The target is a bacterial MerR family transcriptional regulator.

Target sequence: MKEDLLAIGKMAKLNRISITTLRLYDEKGLLKPRYVDPDTGYRYYSIDQNARLDMIAYMKELGMSLSEIGQALQKEDITLIEELLARKNEQLHQQMRQLKARHDAVERAIQSIERYRKSPATGTLSLEYIDRRYAWGIPCPENFYSSGIRSYETSLQALRHTLAQQGLEQIHSYNIGTTIGREDFLAERFVPGQIFLFAGRDLPLRDGAPRIVDSGMYACIYLDNYDDEIPCARMLLDYCRRNNYRVSGDYICEVMTGFHVFDNDPRSMFLRLQVPVAFVK

Starting binder: MTILIRDDGGMVIEPAAAEWLREQLGEVDDVDELLAALKRRFPDLDTDDPKTIRAARAILDQWQRQQ

A model of the two together, with the target as the first chain:
């Protein structure tokens, strides 16, 4: 019906879009003019085509590309539109999980800096209640207690490589720790178990889930040079024995912060050595 | 002797305070009694802070499970 035709300029003004946009939609097949004057080539639209422009605007606000919108509208198939919207919904959900994980990683970094600033003096033994934490890691490929810092760096790069294979950003590898199994620690056998990062509960791993590091009481000692780890770990064990604190789980060496980026001492790290304990009557 | 609460909810307990705390855990029946004992001994500790209450409750619960 020719009666309700609008020239392209009036159609653009009515819908608060540009003439260029209407031409682009014609070229892409998203919205064809109802009539094109054969003498002038001028485009005319029907007012009932506003519904299609509204749908295009809605899908653009949801972040769909013009190609996606065109596929949905070309078929005029509600099932295809539903499938595209479901796919977009899943994509948005994945983006929300990634943003939450990034926010959680920043929060952990801030808390680690605060713990560094408010920690007891180095060499000081203490008990600490520590809340539940989540850790993700791999077995250490080498014994860095016998092979030195180069071996530790190899283990760290293996962890970072594994993180990258999970599709996780470098920001997640900031709060690193290593373990010694309970029996090895009690026997003073310095054999590393895991190298890991502390993570949020909802870290978006492709495989598996973070391990739980239980809340509870920990015997702790702080140090600012990784070369002192073994002597300080022995002091920590002796402290537990002298005070009848039963070691109830694995020893953890946690890197609270590494300020080697800000000074010329590449070996300077702030560490919290910790082992979970229970009071013995 | 000191007990400190961190912004992350962790509680740092010096060795002498740890021995005092062990004694109190054997004497109290619930978290309200533990918080009252903490307030009396460490008046600068904010025992109305949710972080302090949560840590105290968790410590008492762990102690009771281990006894």
């Amino acid at each position: 019906m020719k009666e309700d035709l609008l020239a392209i300029g009036k159609m653009a003004k009515l819908n608060r879009i540009s003439i260029t946009t209407l031409r682009l939609y014609d070229e892409k097949g998203l919205l064809k003019p109802r009539y094109v004057d054969p003498d002038t080539g001028y485009r005319y639209y029907s007012i009932d085509q506003n519904a299609r422009l509204d749908m295009i605007a809605y899908m653009k606000e949801l972040g769909m590309s013009l190609s996606e919108i065109g596929q949905a509208l070309q078929k005029e198939d509600i099932t295809l539109i539903e499938e595209l919207l479901a796919r977009k919904n899943e994509q948005l959900h994945q983006q929300m999980r990634q943003l939450k994980a990034r926010h959680d990683a920043v929060e952990r970094a801030i808390q680690s800096i605060e713990r560094y600033r408010k920690s007891p003096a180095t060499g000081t033994l203490s008990l600490e209640y520590i809340d539940r934490r989540y850790a993700w890691g791999i077995p250490c490929p080498e014994n860095f207690y016998s092979s030195g810092i180069r071996s530790y760096e190899t283990s760290l790069q293996a962890l970072r490589h594994t993180l990258a294979q999970q599709g996780l950003e470098q920001i997640h590898s900031y709060n690193i720790g290593t373990t010694i199994g309970r029996e090895d620690f009690l026997a003073e056998r310095f054999v590393p178990g895991q190298i890991f990062l502390f993570a949020g509960r909802d870290l978006p791993l492709r495989d598996g889930a973070p391990r739980i590091v239980d809340s509870g009481m920990y015997a702790c000692i702080y140090l600012d040079n990784y070369d002192d780890e073994i002597p300080c770990a022995r002091m920590l064990l002796d402290y537990c024995r002298r005070n009848n604190y039963r070691v109830s789980g694995d020893y953890i060496c946690e890197v609270m912060t590494g300020f080697h980026v800000f000074d010329n001492d590449p070996r300077s790290m702030f560490l919290r050595l910790q082992v979970p304990v229970a009071f013995v009557k | 002797m000191t007990i400190l609460i961190r912004d992350d909810g962790g509680m740092v307990i010096e060795p002498a305070a740890a021995e005092w705390l062990r004694e109190q855990l054997g004497e109290v029946d619930d978290v309200d009694e533990l918080l009252a004992a903490l307030k009396r001994r460490f008046p600068d500790l904010d025992t109305d802070d949710p972080k302090t209450i949560r840590a105290a409750r968790a410590i008492l619960d762990q102690w009771q499970r281990q006894q």

All structures and binding effects described here, however plausible, were computed rather than measured.

## Trial 1: Leu25→Met

Leu25, in the binder's first helix, rested against target Phe279. The complex with the Leu25→Met variant was predicted to be less tight than with the parent sequence, the best design so far. Methionine still reached Phe279, but binder Glu19 lost its hydrogen bond to target Tyr245. Branched leucine may have fitted the ring better than a flexible chain did.

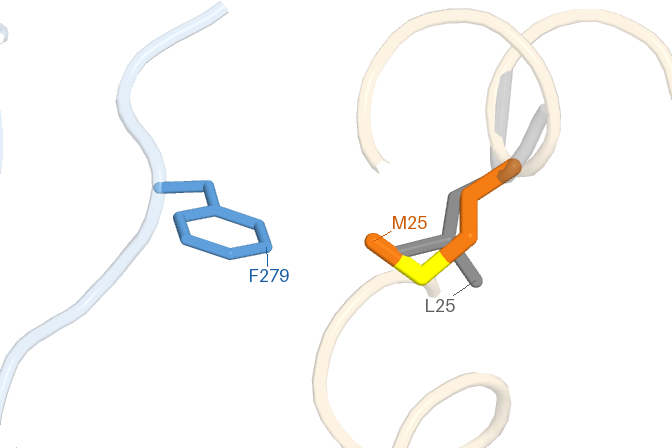
Leu25→Met beside target Phe279, with the old side chain gray, the new one orange and the target's residues blue. Dashes in these pictures mark polar contacts in a single prediction; a bond that most other predictions lack is treated as absent in the text.

## Trial 2: Arg22→Pro

Arg22, also in the first helix, hydrogen-bonded to the backbone of target Asn243 and lay against target Tyr245 and Phe279. With Arg22→Pro, predicted binding came out far weaker than for the parent sequence. Proline kept only Phe279, while binder Ala18 left target Leu127 and binder Glu19 lost its bond to Tyr245. Lacking a backbone NH, proline probably distorted the helix.

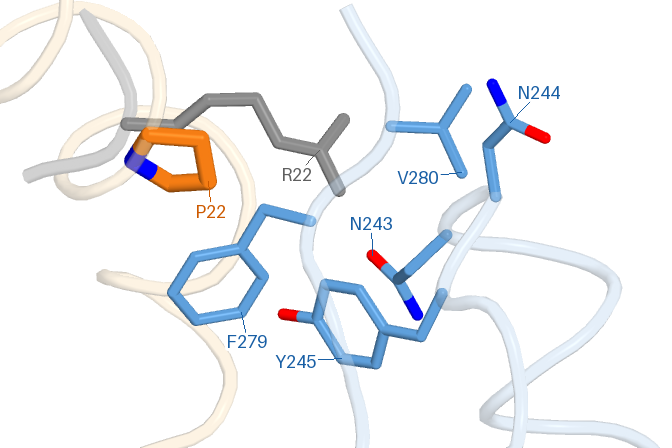
Arg22→Pro with target Asn243, Tyr245 and Phe279.

## Trial 3: Asp8→Glu

Asp8, in the loop between the binder's strands, formed a salt bridge with target Arg115. After Asp8→Glu, the binder was expected to bind about as well as before, and the parent sequence stayed. Glutamate kept the bridge, although binder Gln62 lost its hydrogen bond to target Met217. Charge seemed to matter more here than length.

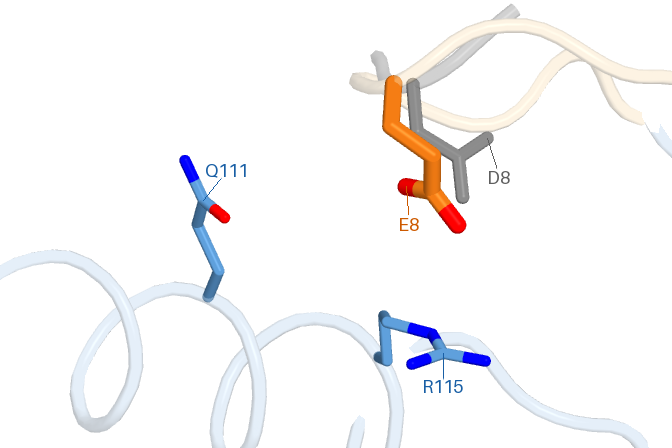
Asp8→Glu with target Gln111 and Arg115.

## Trial 4: Gln62→Lys

Gln62, in the binder's third helix, hydrogen-bonded to the backbone of target Met217. Gln62→Lys made the binder engage the target less well in the prediction. Lysine bonded to the backbone of target Ser215 instead. Binder Trp63 and Gln66 picked up target Lys281, while Gln66 left target Ala278 and binder Glu19 lost its bond to target Tyr245. A neutral amide may have suited this backbone site better than a long, charged chain.

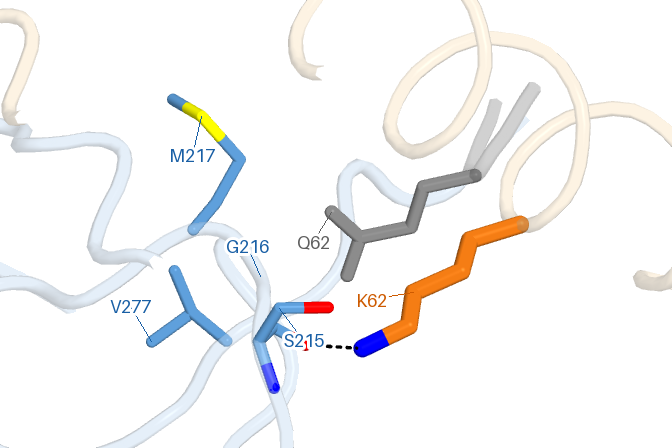
Gln62→Lys with target Ser215, Met217 and Val277.

## Trial 5: Leu25→Tyr

This mutation returned to binder Leu25 and its contact with target Phe279. The modelled Leu25→Tyr complex held together less tightly than that of the parent sequence. Tyrosine touched both Phe279 and target Lys281, and binder Met11 settled against target Tyr129, but the bond from binder Glu19 to target Tyr245 disappeared again. As with methionine, leucine's compact shape may have mattered more than added reach.

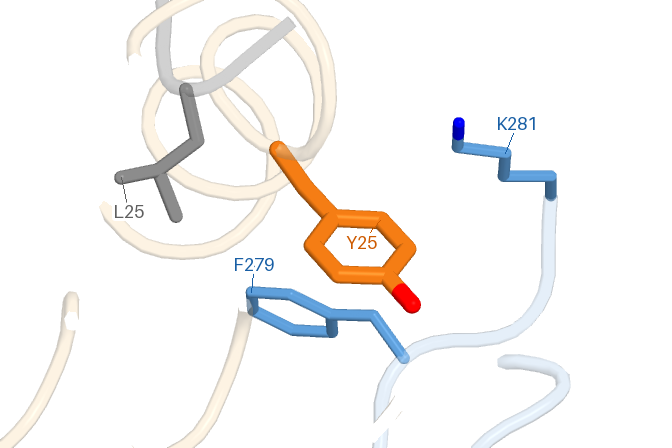
Leu25→Tyr with target Phe279 and Lys281.

## Trial 6: Gln62→Glu

Here binder Gln62, hydrogen-bonded to the backbone of target Met217, exchanged its amide for a carboxylate. With Gln62→Glu, computed binding was weaker than for the parent sequence. Glutamate made no lasting target contact, though binder Gln67 gained a hydrogen bond to target Lys281. Both charged replacements had now lost the Met217 bond, suggesting that an uncharged polar group fitted best.

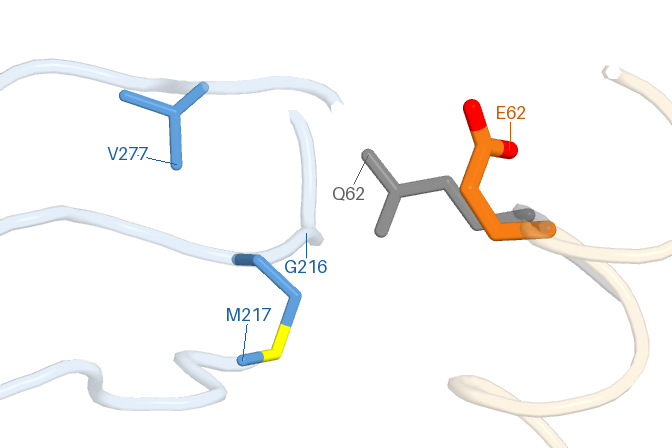
Gln62→Glu with target Gly216, Met217 and Val277.

## Trial 7: Arg22→Lys

Binder Arg22 touched target Asn243, Tyr245 and Phe279, and this mutation preserved its charge. As for the predicted effect of Arg22→Lys, the binder ended up binding worse. Like proline, lysine retained only Phe279. Positive charge alone was apparently insufficient, and arginine's flat, hydrogen-bonding tip may have been what engaged the other residues.

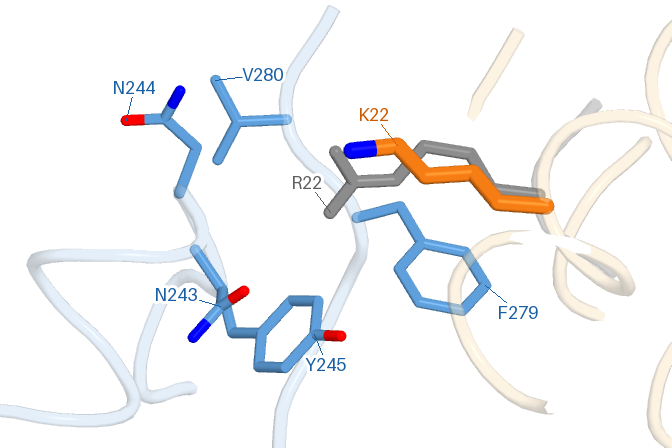
Arg22→Lys with target Asn243, Tyr245 and Phe279.

## Trial 8: Pro15→Val

Pro15, where the binder's first helix began just after its second strand, sat against target Leu125. Pro15→Val made predicted binding much worse. The variant could not be placed on the target with confidence, so its contacts were unknown. Proline's rigid ring may have set the turn from strand to helix, which valine could not reproduce despite being similarly nonpolar.

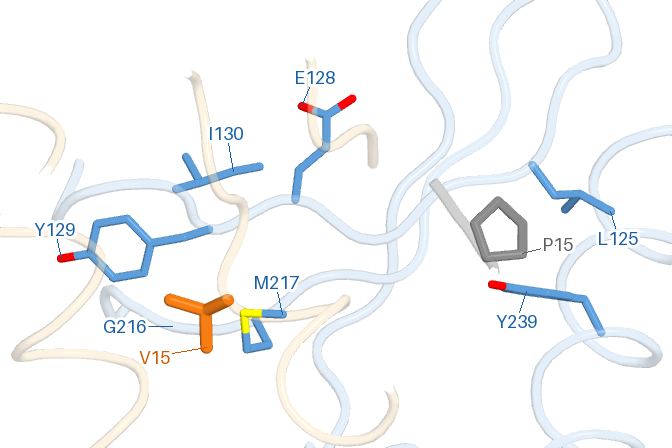
Pro15→Val laid onto the earlier design's pose, with target residues including Leu125, Tyr129 and Met217.

## Trial 9: Met11→Gln

Met11, in the binder's second strand, paired its backbone with that of target Tyr129. The Met11→Gln complex was computed to be looser than that of the parent sequence. The pairing survived, but other contacts shifted. Binder Ile59 moved from Tyr129 to target Phe279, binder Arg22 left Phe279, and binder Glu19 lost target Tyr245. Binder Gln62 and Trp63 gained target Ala278 and Lys281, respectively. Methionine's nonpolar side chain may have helped hold the binder's helices in position.

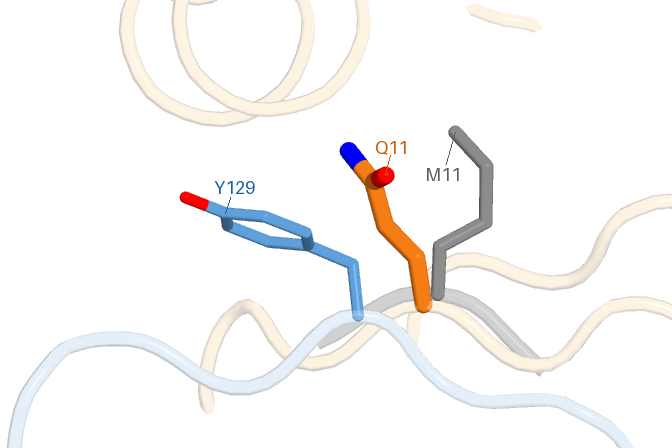
Met11→Gln beside target Tyr129.

## Trial 10: Ala55→Ser

Ala55, in the binder's third helix, nestled against target Tyr129. With Ala55→Ser, modelled binding came out far weaker than for the parent sequence. Serine only grazed the tyrosine. Its hydroxyl was probably costly to bury against an aromatic ring, and serine also favors helices less than alanine does.

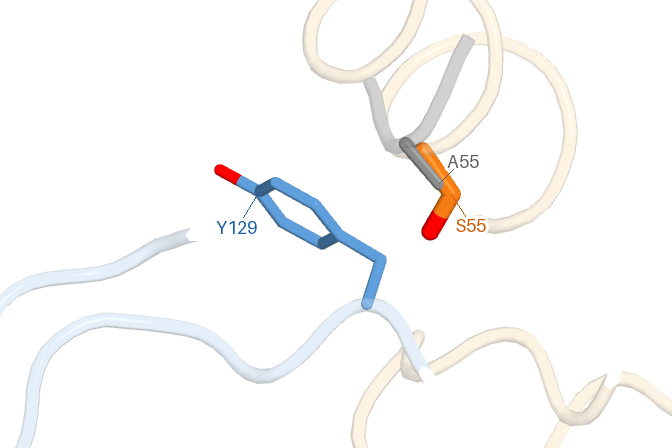
Ala55→Ser beside target Tyr129.

## Trial 11: Ile59→Val

Binder Ile59, one helical turn further along, touched both target Tyr129 and Met217. After Ile59→Val, the binder was predicted to bind much worse. Valine kept Met217 but no longer reached Tyr129. Removing a single carbon probably left a gap in a closely fitted hydrophobic patch.

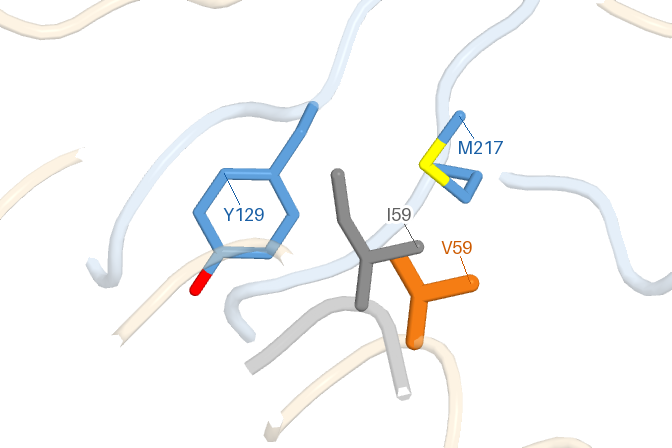
Ile59→Val with target Tyr129 and Met217.

## Trial 12: Gln66→Asp

Gln66, near the end of the binder's third helix, leaned on target Ala278. Gln66→Asp improved the binder's predicted hold on the target, and the variant became the parent sequence. Aspartate also touched Ala278, so the contacts did not explain the gain. Its negative charge might have suited the nearby target Lys281, although no salt bridge appeared.

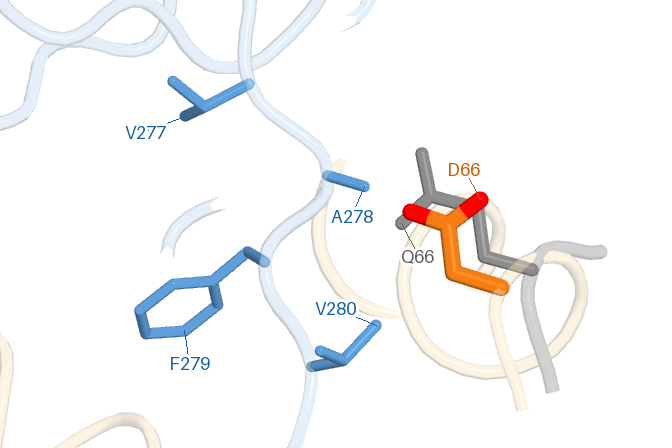
Gln66→Asp with target Val277, Ala278, Phe279 and Val280.

## Trial 13: Asp8→Arg

In the parent sequence, now carrying Asp66, binder Asp8 lay against target Arg115 and formed a salt bridge with it. The Asp8→Arg complex was predicted to be far less tight than that of the parent sequence. Arginine instead formed a salt bridge with target Glu107 and touched target Gln111. Given that glutamate had been tolerated, the likely cost was replacing attraction to Arg115 with repulsion, which the new bridge did not offset.

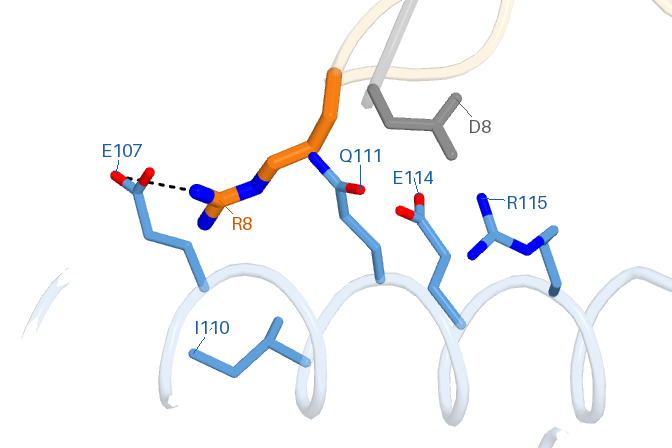
Asp8→Arg with target Glu107, Gln111 and Arg115.

## Trial 14: Arg22→Glu

Binder Arg22 still bonded to the backbone of target Asn243 and rested on target Tyr245 and Phe279. With Arg22→Glu, computed binding came out stronger, and the variant, retaining Asp66, became the parent sequence.

Glutamate gave up Asn243 but touched both rings and hydrogen-bonded to Tyr245. Binder Asp66 gained contact with Phe279, including a hydrogen bond to its backbone, while binder Leu25 left Phe279 and binder Glu19 lost its bond to Tyr245. Engaging Tyr245 from position 22 probably mattered, since arginine and glutamate did so while proline and lysine did not. Glutamate may also have taken over Glu19's role, so losing that bond was not necessarily harmful.

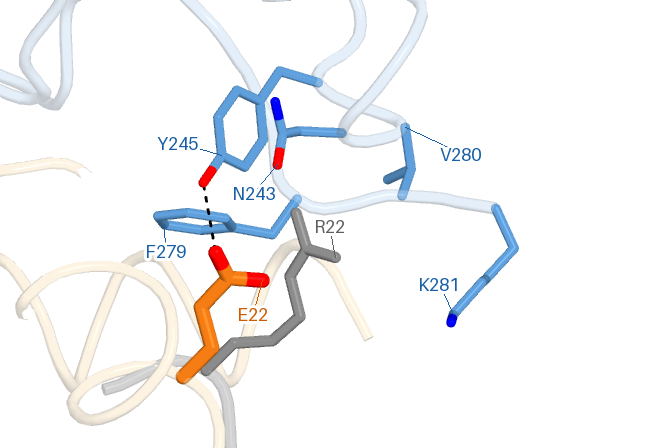
Arg22→Glu with target Asn243, Tyr245, Phe279 and Lys281.

## Trial 15: Asp7→Arg

Asp7, in the loop between the binder's strands, touched target Glu114 despite their like charges. As for Asp7→Arg, the binder was expected to bind about as well as before, so the mutation was not kept. Arginine formed a salt bridge with target Glu107, touched target Ile110 and Glu114, and made a backbone hydrogen bond with Glu114. The richer contacts did not explain the unchanged result, though exposed charge pairs often contribute little in water.

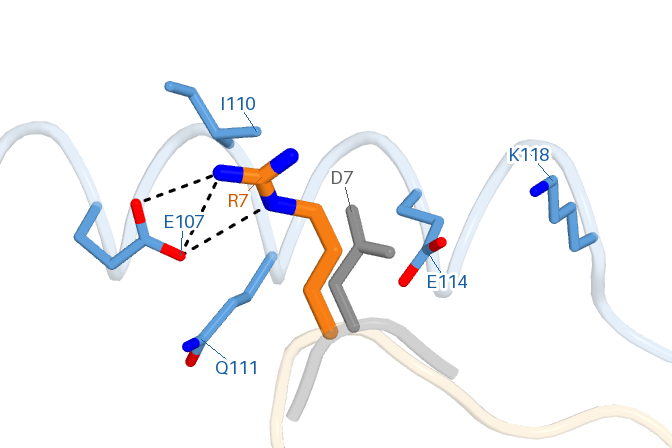
Asp7→Arg with target Glu107, Ile110 and Glu114.

## Trial 16: Ile13→Pro

Ile13, in the binder's second strand, paired its backbone with target Leu127 and rested against that residue. Ile13→Pro made the binder far worse at binding in the prediction, and the parent sequence stood. No reliable bound arrangement emerged. Proline cannot donate a backbone hydrogen bond and fits strands poorly, so it probably broke the pairing.

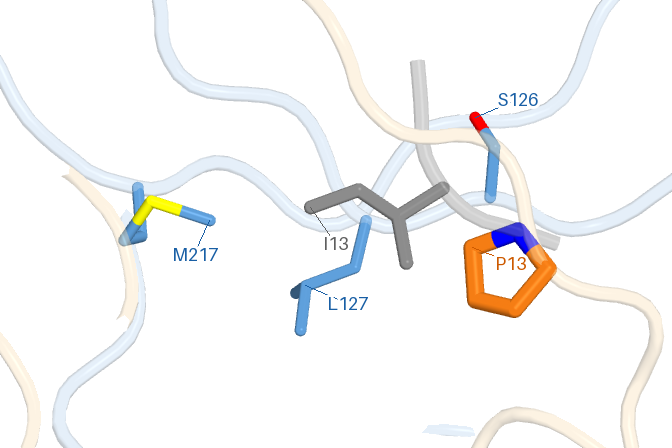
Ile13→Pro with target Ser126, Leu127 and Met217.

## The resulting design

The best design came from trial 14 and carried Arg22→Glu and Gln66→Asp. Its interface was modelled with confidence, and it was predicted to bind far better than the starting binder.

Final binder: MTILIRDDGGMVIEPAAAEWLEEQLGEVDDVDELLAALKRRFPDLDTDDPKTIRAARAILDQWQRDQ

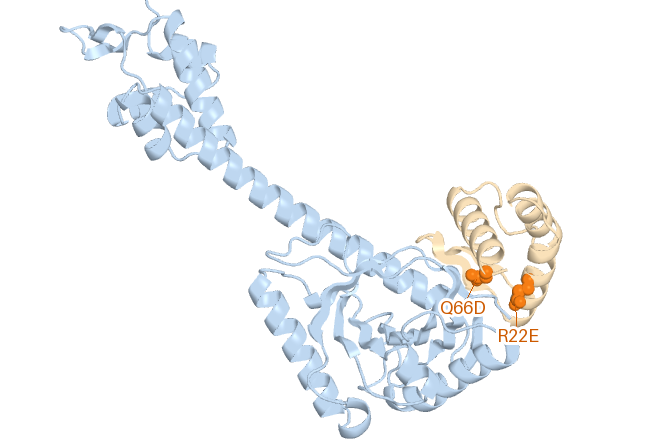
The whole final complex, with the target pale blue, the binder pale orange and the side chains that differ from the start as orange spheres.

## What the target wanted

The predictions favored a binder strand paired with target Leu127 and Tyr129, through binder Ile13 and Met11, followed by proline at position 15 against target Leu125. They also favored a snug nonpolar fit around Tyr129 and target Met217, with alanine at binder position 55 and isoleucine at 59.

Around target Tyr245, Ala278 and Phe279, the preferred binder residues were glutamate at 22, which could hydrogen-bond to the tyrosine, and aspartate at 66. Leucine at 25 and neutral glutamine at 62 beat their alternatives, though these were tried only on the starting binder. Binder position 8 needed an acid facing target Arg115, whereas position 7 accepted either charge. Salt bridges from binder Arg6 to target Glu128 and binder Arg54 to target Asp131 were present in the final design but went untested.

The predictions argued most strongly against proline at binder position 13 or 22, replacing Pro15 with valine, a hydroxyl at 55, a shorter side chain at 59 and a positive charge at 8. They also disfavored a polar amide at 11, lysine at 22 and either charge at 62, and extra contacts alone were no guarantee of better predicted binding.